The target was the cytochrome c-type biogenesis protein H Ig-like domain-containing protein from Neptuniibacter caesariensis.

Target sequence, possibly one domain of the protein: MVTNVSIAEEQSSPVFQIGVTISNKLPTERFSQNWPVHVYLTSPGSKIPLSSKTTRLDQLPFKTTLTEKDNVLPMFTLKGHKELVLVVKISSSGDPHKTGSEDYRQVSPAFEISPNDKTSLSMTLSEQ

Starting minibinder: VSLRELRKQWNFLMSMLKHAESEADRREAINAIGAFIAFVRAWMPRRRARRAAGLPPADDEEDN

Predicted complex (target, then binder):
């Protein structure tokens, strides 16, 4: 009977395949090409990143996979969330918490997650 | 998780609190700090017990 109630056997880690490109309409002259670009998942309205990777502006287009192995904090995971958003931030300081006047941030619409599904997301950075 | 990684995570949380721009953001940062402290308090005894028993590090102790 114990084998029929194992919660761990019924859940697997979600996988997110992420693509980030930059539009010709975004005037990149304001940015330095070596500025960090933070690509992360969070719950809608939250400032706490769950799973994250960082690249540089000159490395766009950027393709990556985000999983629980990319969690920023060990106690906040991708499992158990009803909806997530994808956030991309170009940060002049390299500190994602600082807001510089030339920083750029774009947030996707909220999307639902399902257990055991692979989700593909694309974001094109453009003027807002 | 290594002790080095925990220090980096602590510094991340302190920066989040320092740069919070609203009461809601500040409250979220404080709640996250509390959750982190709870995680560390649960993690440390497990690490200590495994080392005393001569066992290898668990996945939550690995340096990455």
């Amino acid at each position: 009977m114990v084998t029929n109630v194992s919660i761990a056997e019924e859940q697997s880690s979600p996988v997110f395949q992420i693509g980030v490109t930059i539009s010709n309409k975004l005037p990149t002259e304001r940015f330095s090409q070596n500025w960090p670009v933070h690509v992360y998942l969070t719950s809608p309205g939250s400032k706490i990143p769950l799973s994250s990777k960082t690249t540089r502006l000159d490395q766009l287009p950027f393709k990556t996979t985000l999983t629980e192995k990319d969690n920023v904090l060990p106690m906040f995971t991708l499992k158990g969330h009803k909806e997530l958003v994808l956030v991309v931030k170009i940060s002049s300081s390299g500190d994602p918490h600082k807001t510089g006047s030339e920083d750029y941030r774009q947030v996707s619409p909220a999307f639902e997650i399902s257990p055991n599904d692979k989700t593909s997301l694309s974001m094109t950075l453009s003027e807002q | 998780v290594s002790l080095r990684e925990l220090r980096k995570q602590w510094n991340f949380l302190m920066s989040m609190l320092k740069h919070a721009e609203s009461e809601a953001d500040r409250r979220e940062a404080i709640n996250a700090i509390g959750a982190f402290i709870a995680f560390v308090r649960a993690w440390m005894p497990r690490r200590r017990a495994r080392r005393a028993a001569g066992l290898p590090p668990a996945d939550d102790e690995e340096d990455n």

Nothing was measured in a lab: every structure was predicted, and each effect was judged from the computed interface.

## Variant 1

Relative to the starting binder, which served as the first template, glutamate in place of His19 and isoleucine in place of Phe39 greatly weakened the predicted association. His19 had rested against target His97 and Lys98, while Glu19 kept only Lys98. Position 39 shifted from target Pro74 to Met75. Binder Phe36 also lost target Pro74, and binder Ser15 lost its hydrogen bond to target Asp95, suggesting a disturbance across both helices. The template was kept.

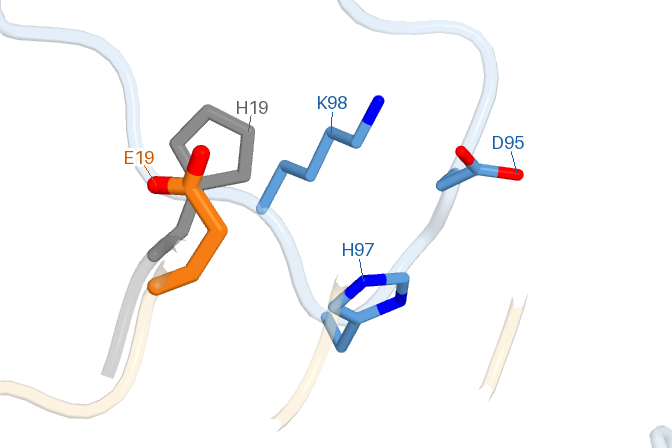
Glutamate (orange) in place of binder His19 (gray), with target Asp95, His97 and Lys98 in blue. Only one of the repeated predictions is pictured each time, with dashes for its possible hydrogen bonds; only those that persist from model to model count as bonds in the text.

## Variant 2

The predicted effect of lysine in place of Ser15 and alanine in place of Asp25 was strongly negative. Ser15 had hydrogen-bonded to target Asp95 and His97, and Asp25 had formed a salt bridge with target Lys47. The variant could not be placed reliably, but alanine cannot pair with a charge, so the missing bridge was one plausible cost. Both edits were dropped.

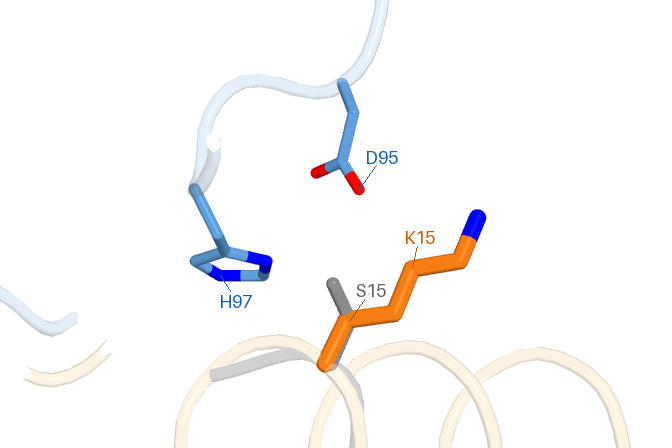
Lysine in place of binder Ser15, overlaid on the template's pose beside target Asp95 and His97.

## Variant 3

Note on histidine in place of Phe12 and methionine in place of Glu28: predicted binding fell sharply. Phe12 had nestled among target Pro49, Val72, Leu73 and His97, a largely nonpolar patch probably less suited to histidine. Glu28 had hydrogen-bonded to target Ser46 and the Lys47 backbone, a role methionine fills poorly. No dependable arrangement emerged, and the template stood.

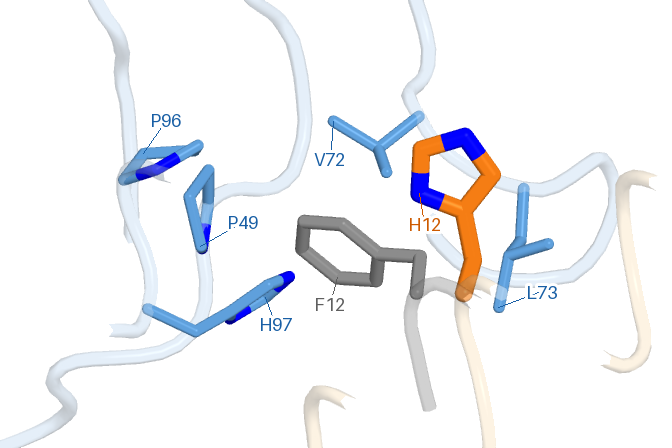
Histidine in place of binder Phe12, with target Pro49, Val72, Leu73, Pro96 and His97.

## Variant 4

Methionine in place of Glu28, lysine in place of Ala32 and tyrosine in place of Phe36 appeared to impair modelled binding severely. Besides removing the Glu28 carboxylate, the edits put a charge where Ala32 had met target Phe76, and a hydroxyl where Phe36 had met target Pro74 and Met75. Any of these could have been a mismatch, but the new contacts were uncertain. None was retained.

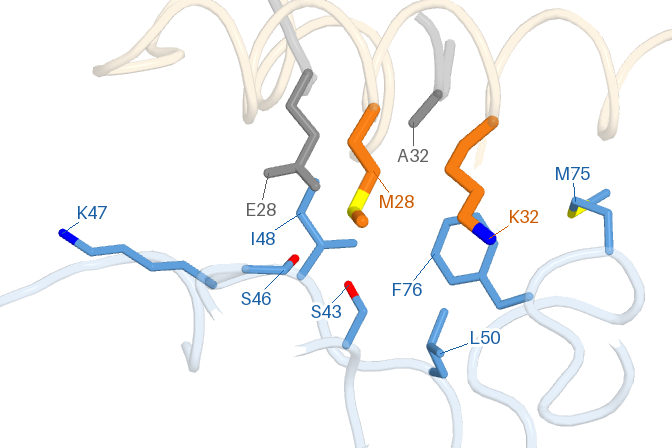
Methionine in place of binder Glu28 and lysine in place of Ala32, with target residues including Ser46, Lys47, Ile48 and Phe76.

## Variant 5

With serine in place of Met16, asparagine in place of His19 and glutamine in place of Glu28, the design was predicted to be a far inferior binder. Met16 had lain against target Ile48 and His97, and His19 against target His97 and Lys98. Both were shortened, while position 28 lost its charge near target Lys47. Without a trustworthy pose, the cause stayed open. The variant was discarded.

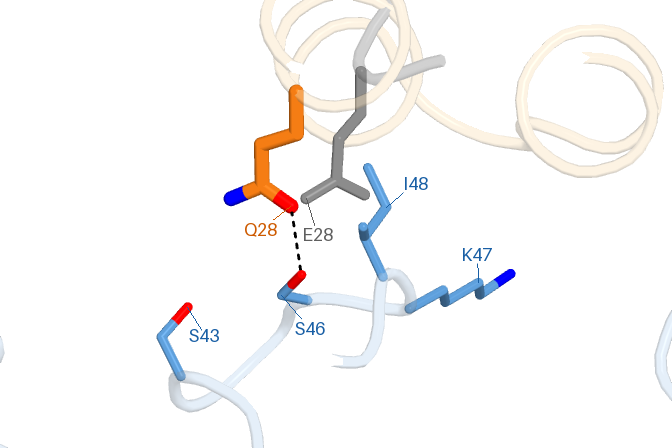
Glutamine in place of binder Glu28, with target Ser43, Ser46, Lys47 and Ile48.

## Variant 6

Following the introduction of glutamine in place of Met16 and leucine in place of Ala32, the complex showed badly impaired predicted binding. Its geometry was unresolved. An amide may have suited target Ile48 poorly, or leucine may have crowded target Phe76 where alanine's methyl group had fitted. The template was unchanged.

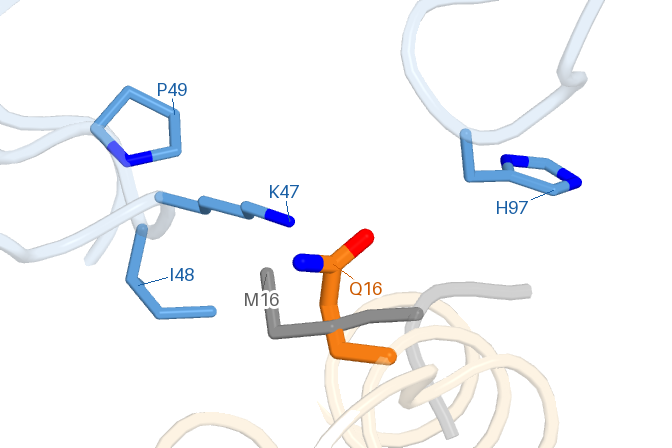
Glutamine in place of binder Met16, with target Lys47, Ile48, Pro49 and His97.

## Variant 7

Relative to the template, phenylalanine in place of Glu5 and serine in place of Gln9 strengthened the predicted association. Glu5 had made no lasting contact, whereas Phe5 lay along target Asn71, Val72, Leu73 and Pro74. Gln9 had leaned on target Leu73 and Pro74, while Ser9 hydrogen-bonded to the target Val72 backbone. The edits may have cooperated, with the short serine leaving room for the ring to cover the loop. This variant became the template.

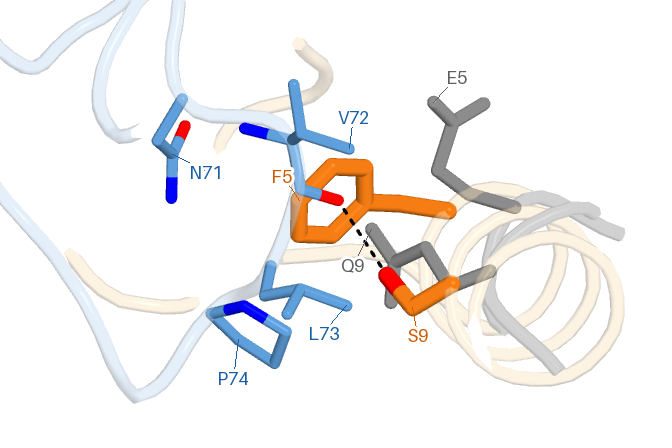
Serine in place of binder Gln9 and phenylalanine in place of Glu5, with target Asn71, Val72, Leu73 and Pro74.

## Variant 8

The effect of phenylalanine in place of Met16 and lysine in place of Glu23 on computed binding was about neutral. Phe16 met target Lys47, Ile48 and His97 as methionine had, so one large nonpolar side chain apparently stood in for another. Position 23 had no persistent target contact in either form. Neither edit was adopted.

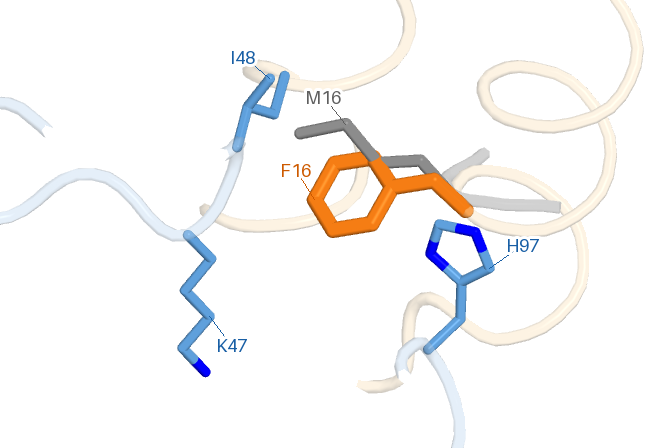
Phenylalanine in place of binder Met16, with target Lys47, Ile48 and His97.

## Variant 9

Note on glutamine in place of Ser9, lysine in place of Met16 and proline in place of Ala38: predicted binding dropped steeply. The binder found no convincing position. The edits removed the serine that had bonded to target Val72, brought a positive charge near target Lys47, and put proline inside the second helix. Ala38 had made no stable target contact, but proline could have distorted the fold. The template was kept.

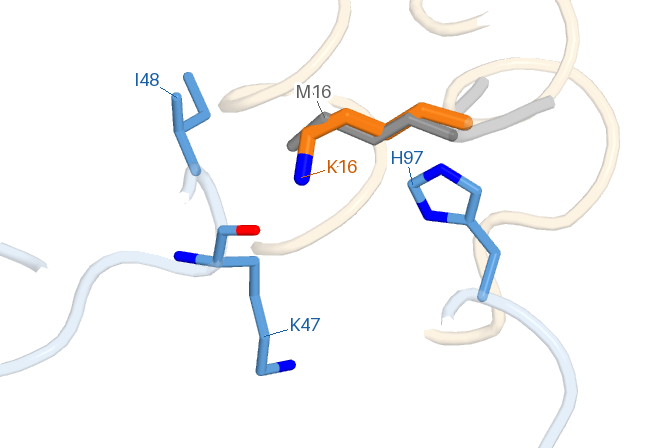
Lysine in place of binder Met16, overlaid on the template's pose beside target Lys47, Ile48 and His97.

## Variant 10

Alanine in place of Ser9, proline in place of Glu21 and tyrosine in place of Phe39 appeared to impair predicted binding greatly. Ala9 touched target Leu73 but lacked the hydroxyl for the Val72 backbone bond, a plausible cost. Loop position 21 only grazed the target before and after, and Tyr39 retained target Pro74 and Met75. Binder Phe12 also lost target Leu73 and a backbone hydrogen bond to target His97. The edits were dropped.

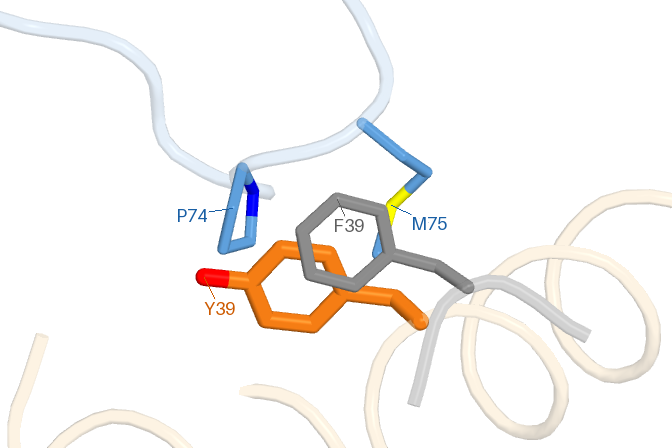
Tyrosine in place of binder Phe39, with target Pro74 and Met75.

## Variant 11

With valine in place of Leu13, threonine in place of Met16 and asparagine in place of His19, the design was predicted to be a roughly equivalent binder. Val13 still reached target Leu73. Thr16 gave up target Lys47 but kept Ile48 and added a hydrogen bond to His97, while Asn19 kept target His97 without Lys98. Binder Ser15 also gained a hydrogen bond to that histidine, so polar contacts may have offset the reduced packing. The template stood.

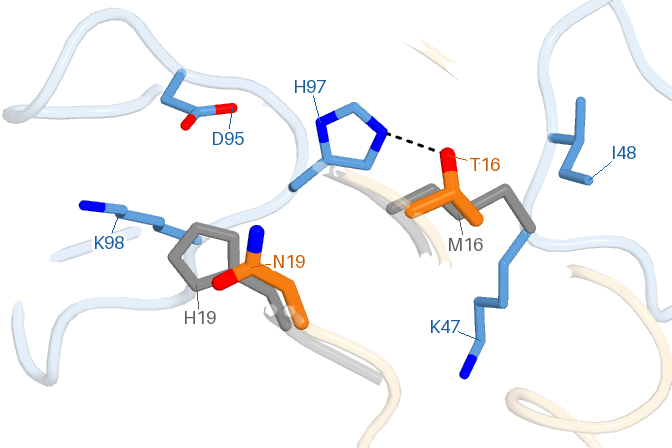
Threonine in place of binder Met16 and asparagine in place of His19, with target Lys47, Ile48, Asp95, His97 and Lys98.

## Variant 12

After histidine was put in place of Ser9 and leucine in place of Phe36, the complex showed much poorer predicted binding. The new contacts could not be read reliably. Histidine may have been too bulky for serine's spot by the target Val72 backbone, and leucine lacked the flat ring that had covered target Pro74 and Met75. Neither edit went forward.

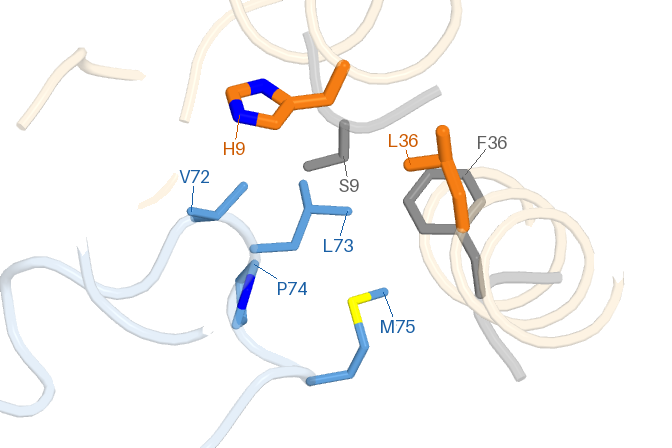
Leucine in place of binder Phe36 and histidine in place of Ser9, with target Val72, Leu73, Pro74 and Met75.

## Variant 13

Relative to the template, glutamine in place of Leu13 and leucine in place of both Glu21 and Glu28 greatly weakened the computed association. No clear docking remained. Glu21 had only brushed target Thr99, so the likelier costs were a polar amide against target Leu73 and the loss of Glu28's hydrogen bonds to target Ser46 and Lys47. The variant was set aside.

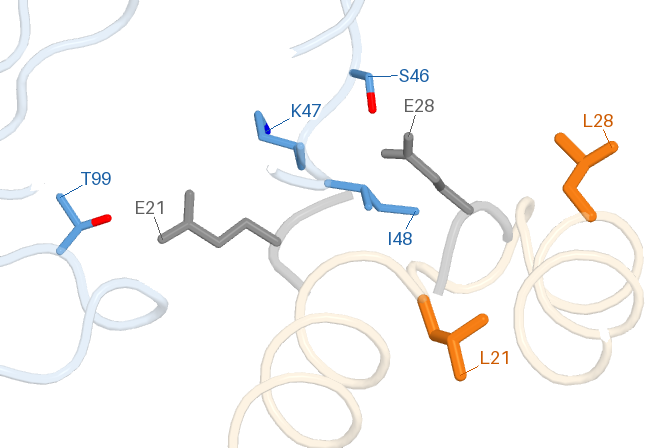
Leucine in place of binder Glu28 and Glu21, overlaid on the template's pose with target Ser46, Lys47, Ile48 and Thr99.

## Variant 14

The predicted effect of phenylalanine in place of Met16 and serine in place of Ala24 was essentially neutral. Phe16 held target Lys47 and Ile48 but not His97, and binder Phe12 lost its backbone bond to that histidine. Added packing between binder Asp25 and target Lys47 may have compensated. Position 24 stayed out of regular contact, and the template was unchanged.

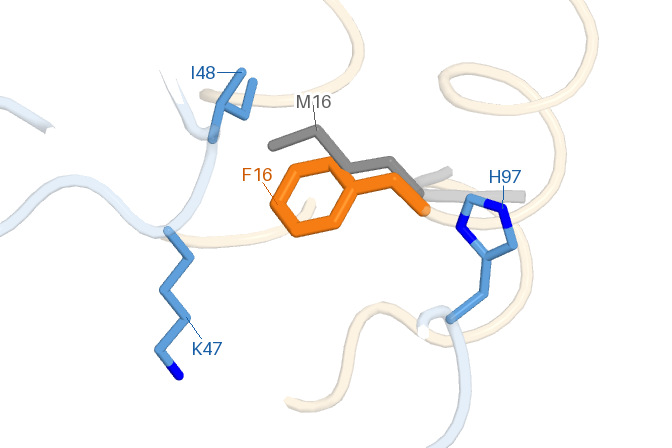
Phenylalanine in place of binder Met16, shown with target Lys47, Ile48 and His97.

## Variant 15

Note on tyrosine in place of Phe5, phenylalanine in place of Met16 and lysine in place of Pro45: predicted binding went up. Tyr5 stayed against target Val72, Leu73 and Pro74 and added a hydrogen bond to the Asn71 backbone. Phe16 met target Lys47 and Ile48, and position 45 made no consistent contact before or after. Since earlier Phe16 variants had been neutral, tyrosine was a plausible source of the gain, though removing proline might also have steadied the second helix. All three edits entered the template.

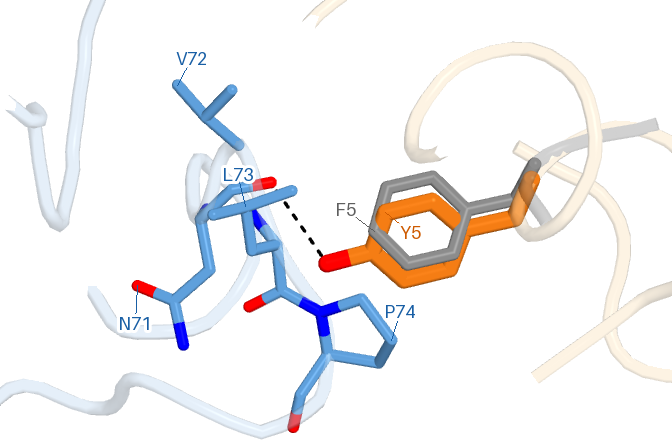
Tyrosine in place of binder Phe5, with target Asn71, Val72, Leu73 and Pro74.

## Variant 16

Phenylalanine in place of Ala32 and glycine in place of Ala35 appeared to impair modelled binding heavily. Phe32 reached target Ile48 as well as Phe76, but Gly35 only skimmed target Met75, where alanine had met both Met75 and Phe76. Binder Glu28 lost its hydrogen bond to target Ser46, and binder Tyr5 and Phe16 lost some packing. The ring may have wedged the surfaces apart, or glycine may have loosened the helix. Both edits were dropped.

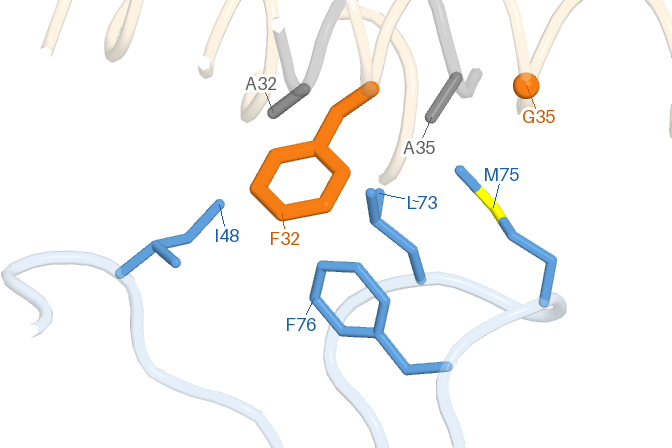
Phenylalanine in place of binder Ala32 and glycine in place of Ala35, with target Ile48, Leu73, Met75 and Phe76.

## Variant 17

With glutamine in place of Ser9 and methionine in place of Phe16, the design was predicted to be a much inferior binder. Met16 regained target His97, but Gln9 traded the target Val72 backbone bond for contact with Leu73. Binder Tyr5 lost its hold on target Asn71 and Val72. Because methionine and phenylalanine had seemed interchangeable, the longer glutamine was the likelier cause, perhaps by displacing Tyr5. The template was kept.

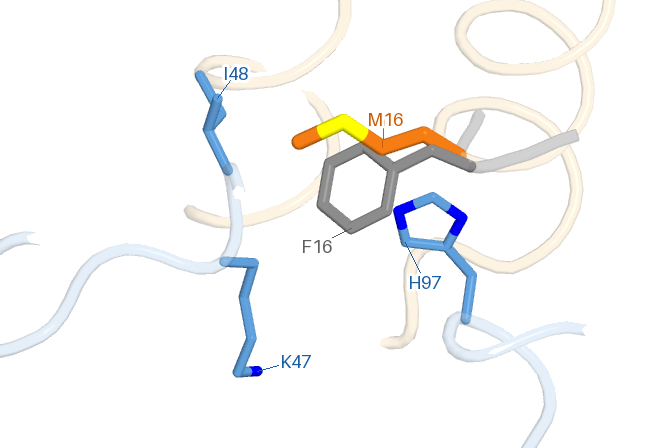
Methionine in place of binder Phe16, with target Lys47, Ile48 and His97.

## Variant 18

Following the introduction of proline in place of Leu13, tyrosine in place of Asp25 and histidine in place of Phe36, the complex showed severely impaired predicted binding. Its arrangement was uncertain. Proline could have kinked the first helix beside target Leu73, tyrosine could not form the salt bridge to target Lys47, and histidine offered target Pro74 and Met75 a more polar ring. None was retained.

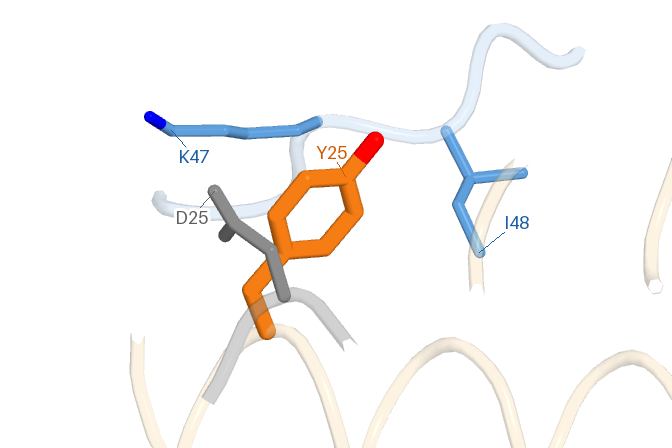
Tyrosine in place of binder Asp25, with target Lys47 and Ile48.

## Variant 19

Relative to the template, valine in place of Phe16 and arginine in place of Phe36 greatly weakened the predicted association. Val16 lost target Lys47 and scarcely reached Ile48, while Arg36 kept target Met75 but lost Pro74. Threonine, similar to valine in size, had been tolerated at position 16, albeit with an added hydrogen bond, so arginine's charge against a nonpolar surface was perhaps the larger problem. The template stood.

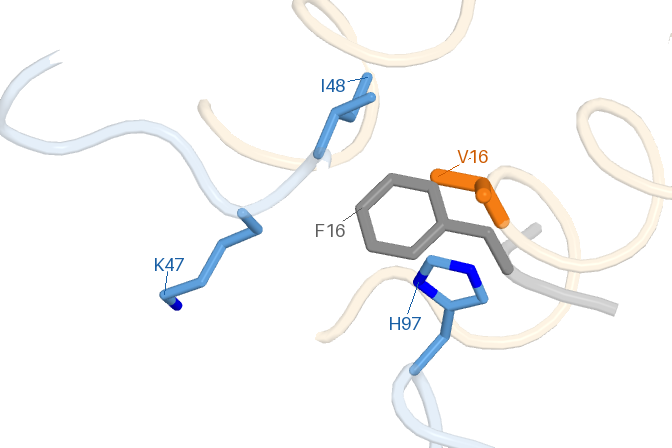
Valine in place of binder Phe16, with target Lys47, Ile48 and His97.

## Final design

Variant 15 was the best overall, with a confidently modelled interface and far better predicted binding than the start. It carried tyrosine in place of Glu5, serine in place of Gln9, phenylalanine in place of Met16 and lysine in place of Pro45.

Final sequence: VSLRYLRKSWNFLMSFLKHAESEADRREAINAIGAFIAFVRAWMKRRRARRAAGLPPADDEEDN

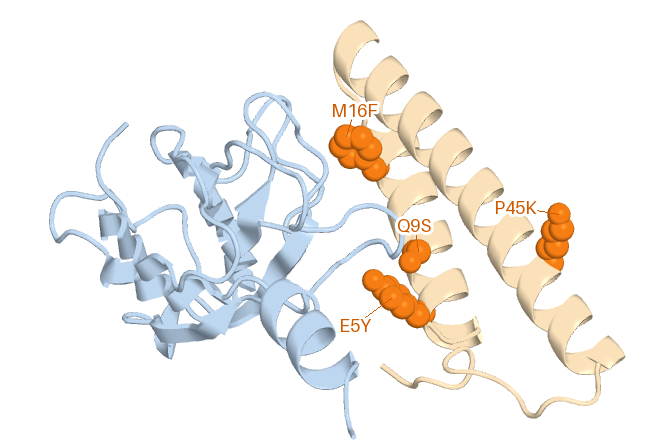
The whole final complex, with the target pale blue, the binder pale orange and side chains that differ from the start as orange spheres.

## What the predictions favored

The predictions favored a binder whose helices covered nonpolar side chains on two target loops and hydrogen-bonded to their backbones. Edits always came in groups, so the preferences at single positions remained inferences.

Along the target loop from Asn71 to Phe76, the favored binder had an aromatic ring at position 5, with tyrosine also bonding to the backbone, and a small serine at position 9. Binder Phe12 and an aliphatic residue at 13 covered target Leu73. Alanines at binder positions 32 and 35 accommodated target Phe76, and phenylalanines at 36 and 39 covered target Pro74 and Met75.

At the target loop from Ser46 to Pro49, the predictions favored acidic binder residues: Asp25 for the salt bridge to target Lys47, and Glu28 for hydrogen bonds to target Ser46 and the Lys47 backbone. Binder position 16 accepted methionine, phenylalanine or, in one combination, threonine, each of which maintained contact with target Ile48.

The edits to avoid were those seen in variants with much weaker predicted binding: replacing binder Ser9, Asp25 or Glu28, exchanging the phenylalanines at 12, 36 or 39, enlarging Ala32, or introducing proline or glycine within a helix.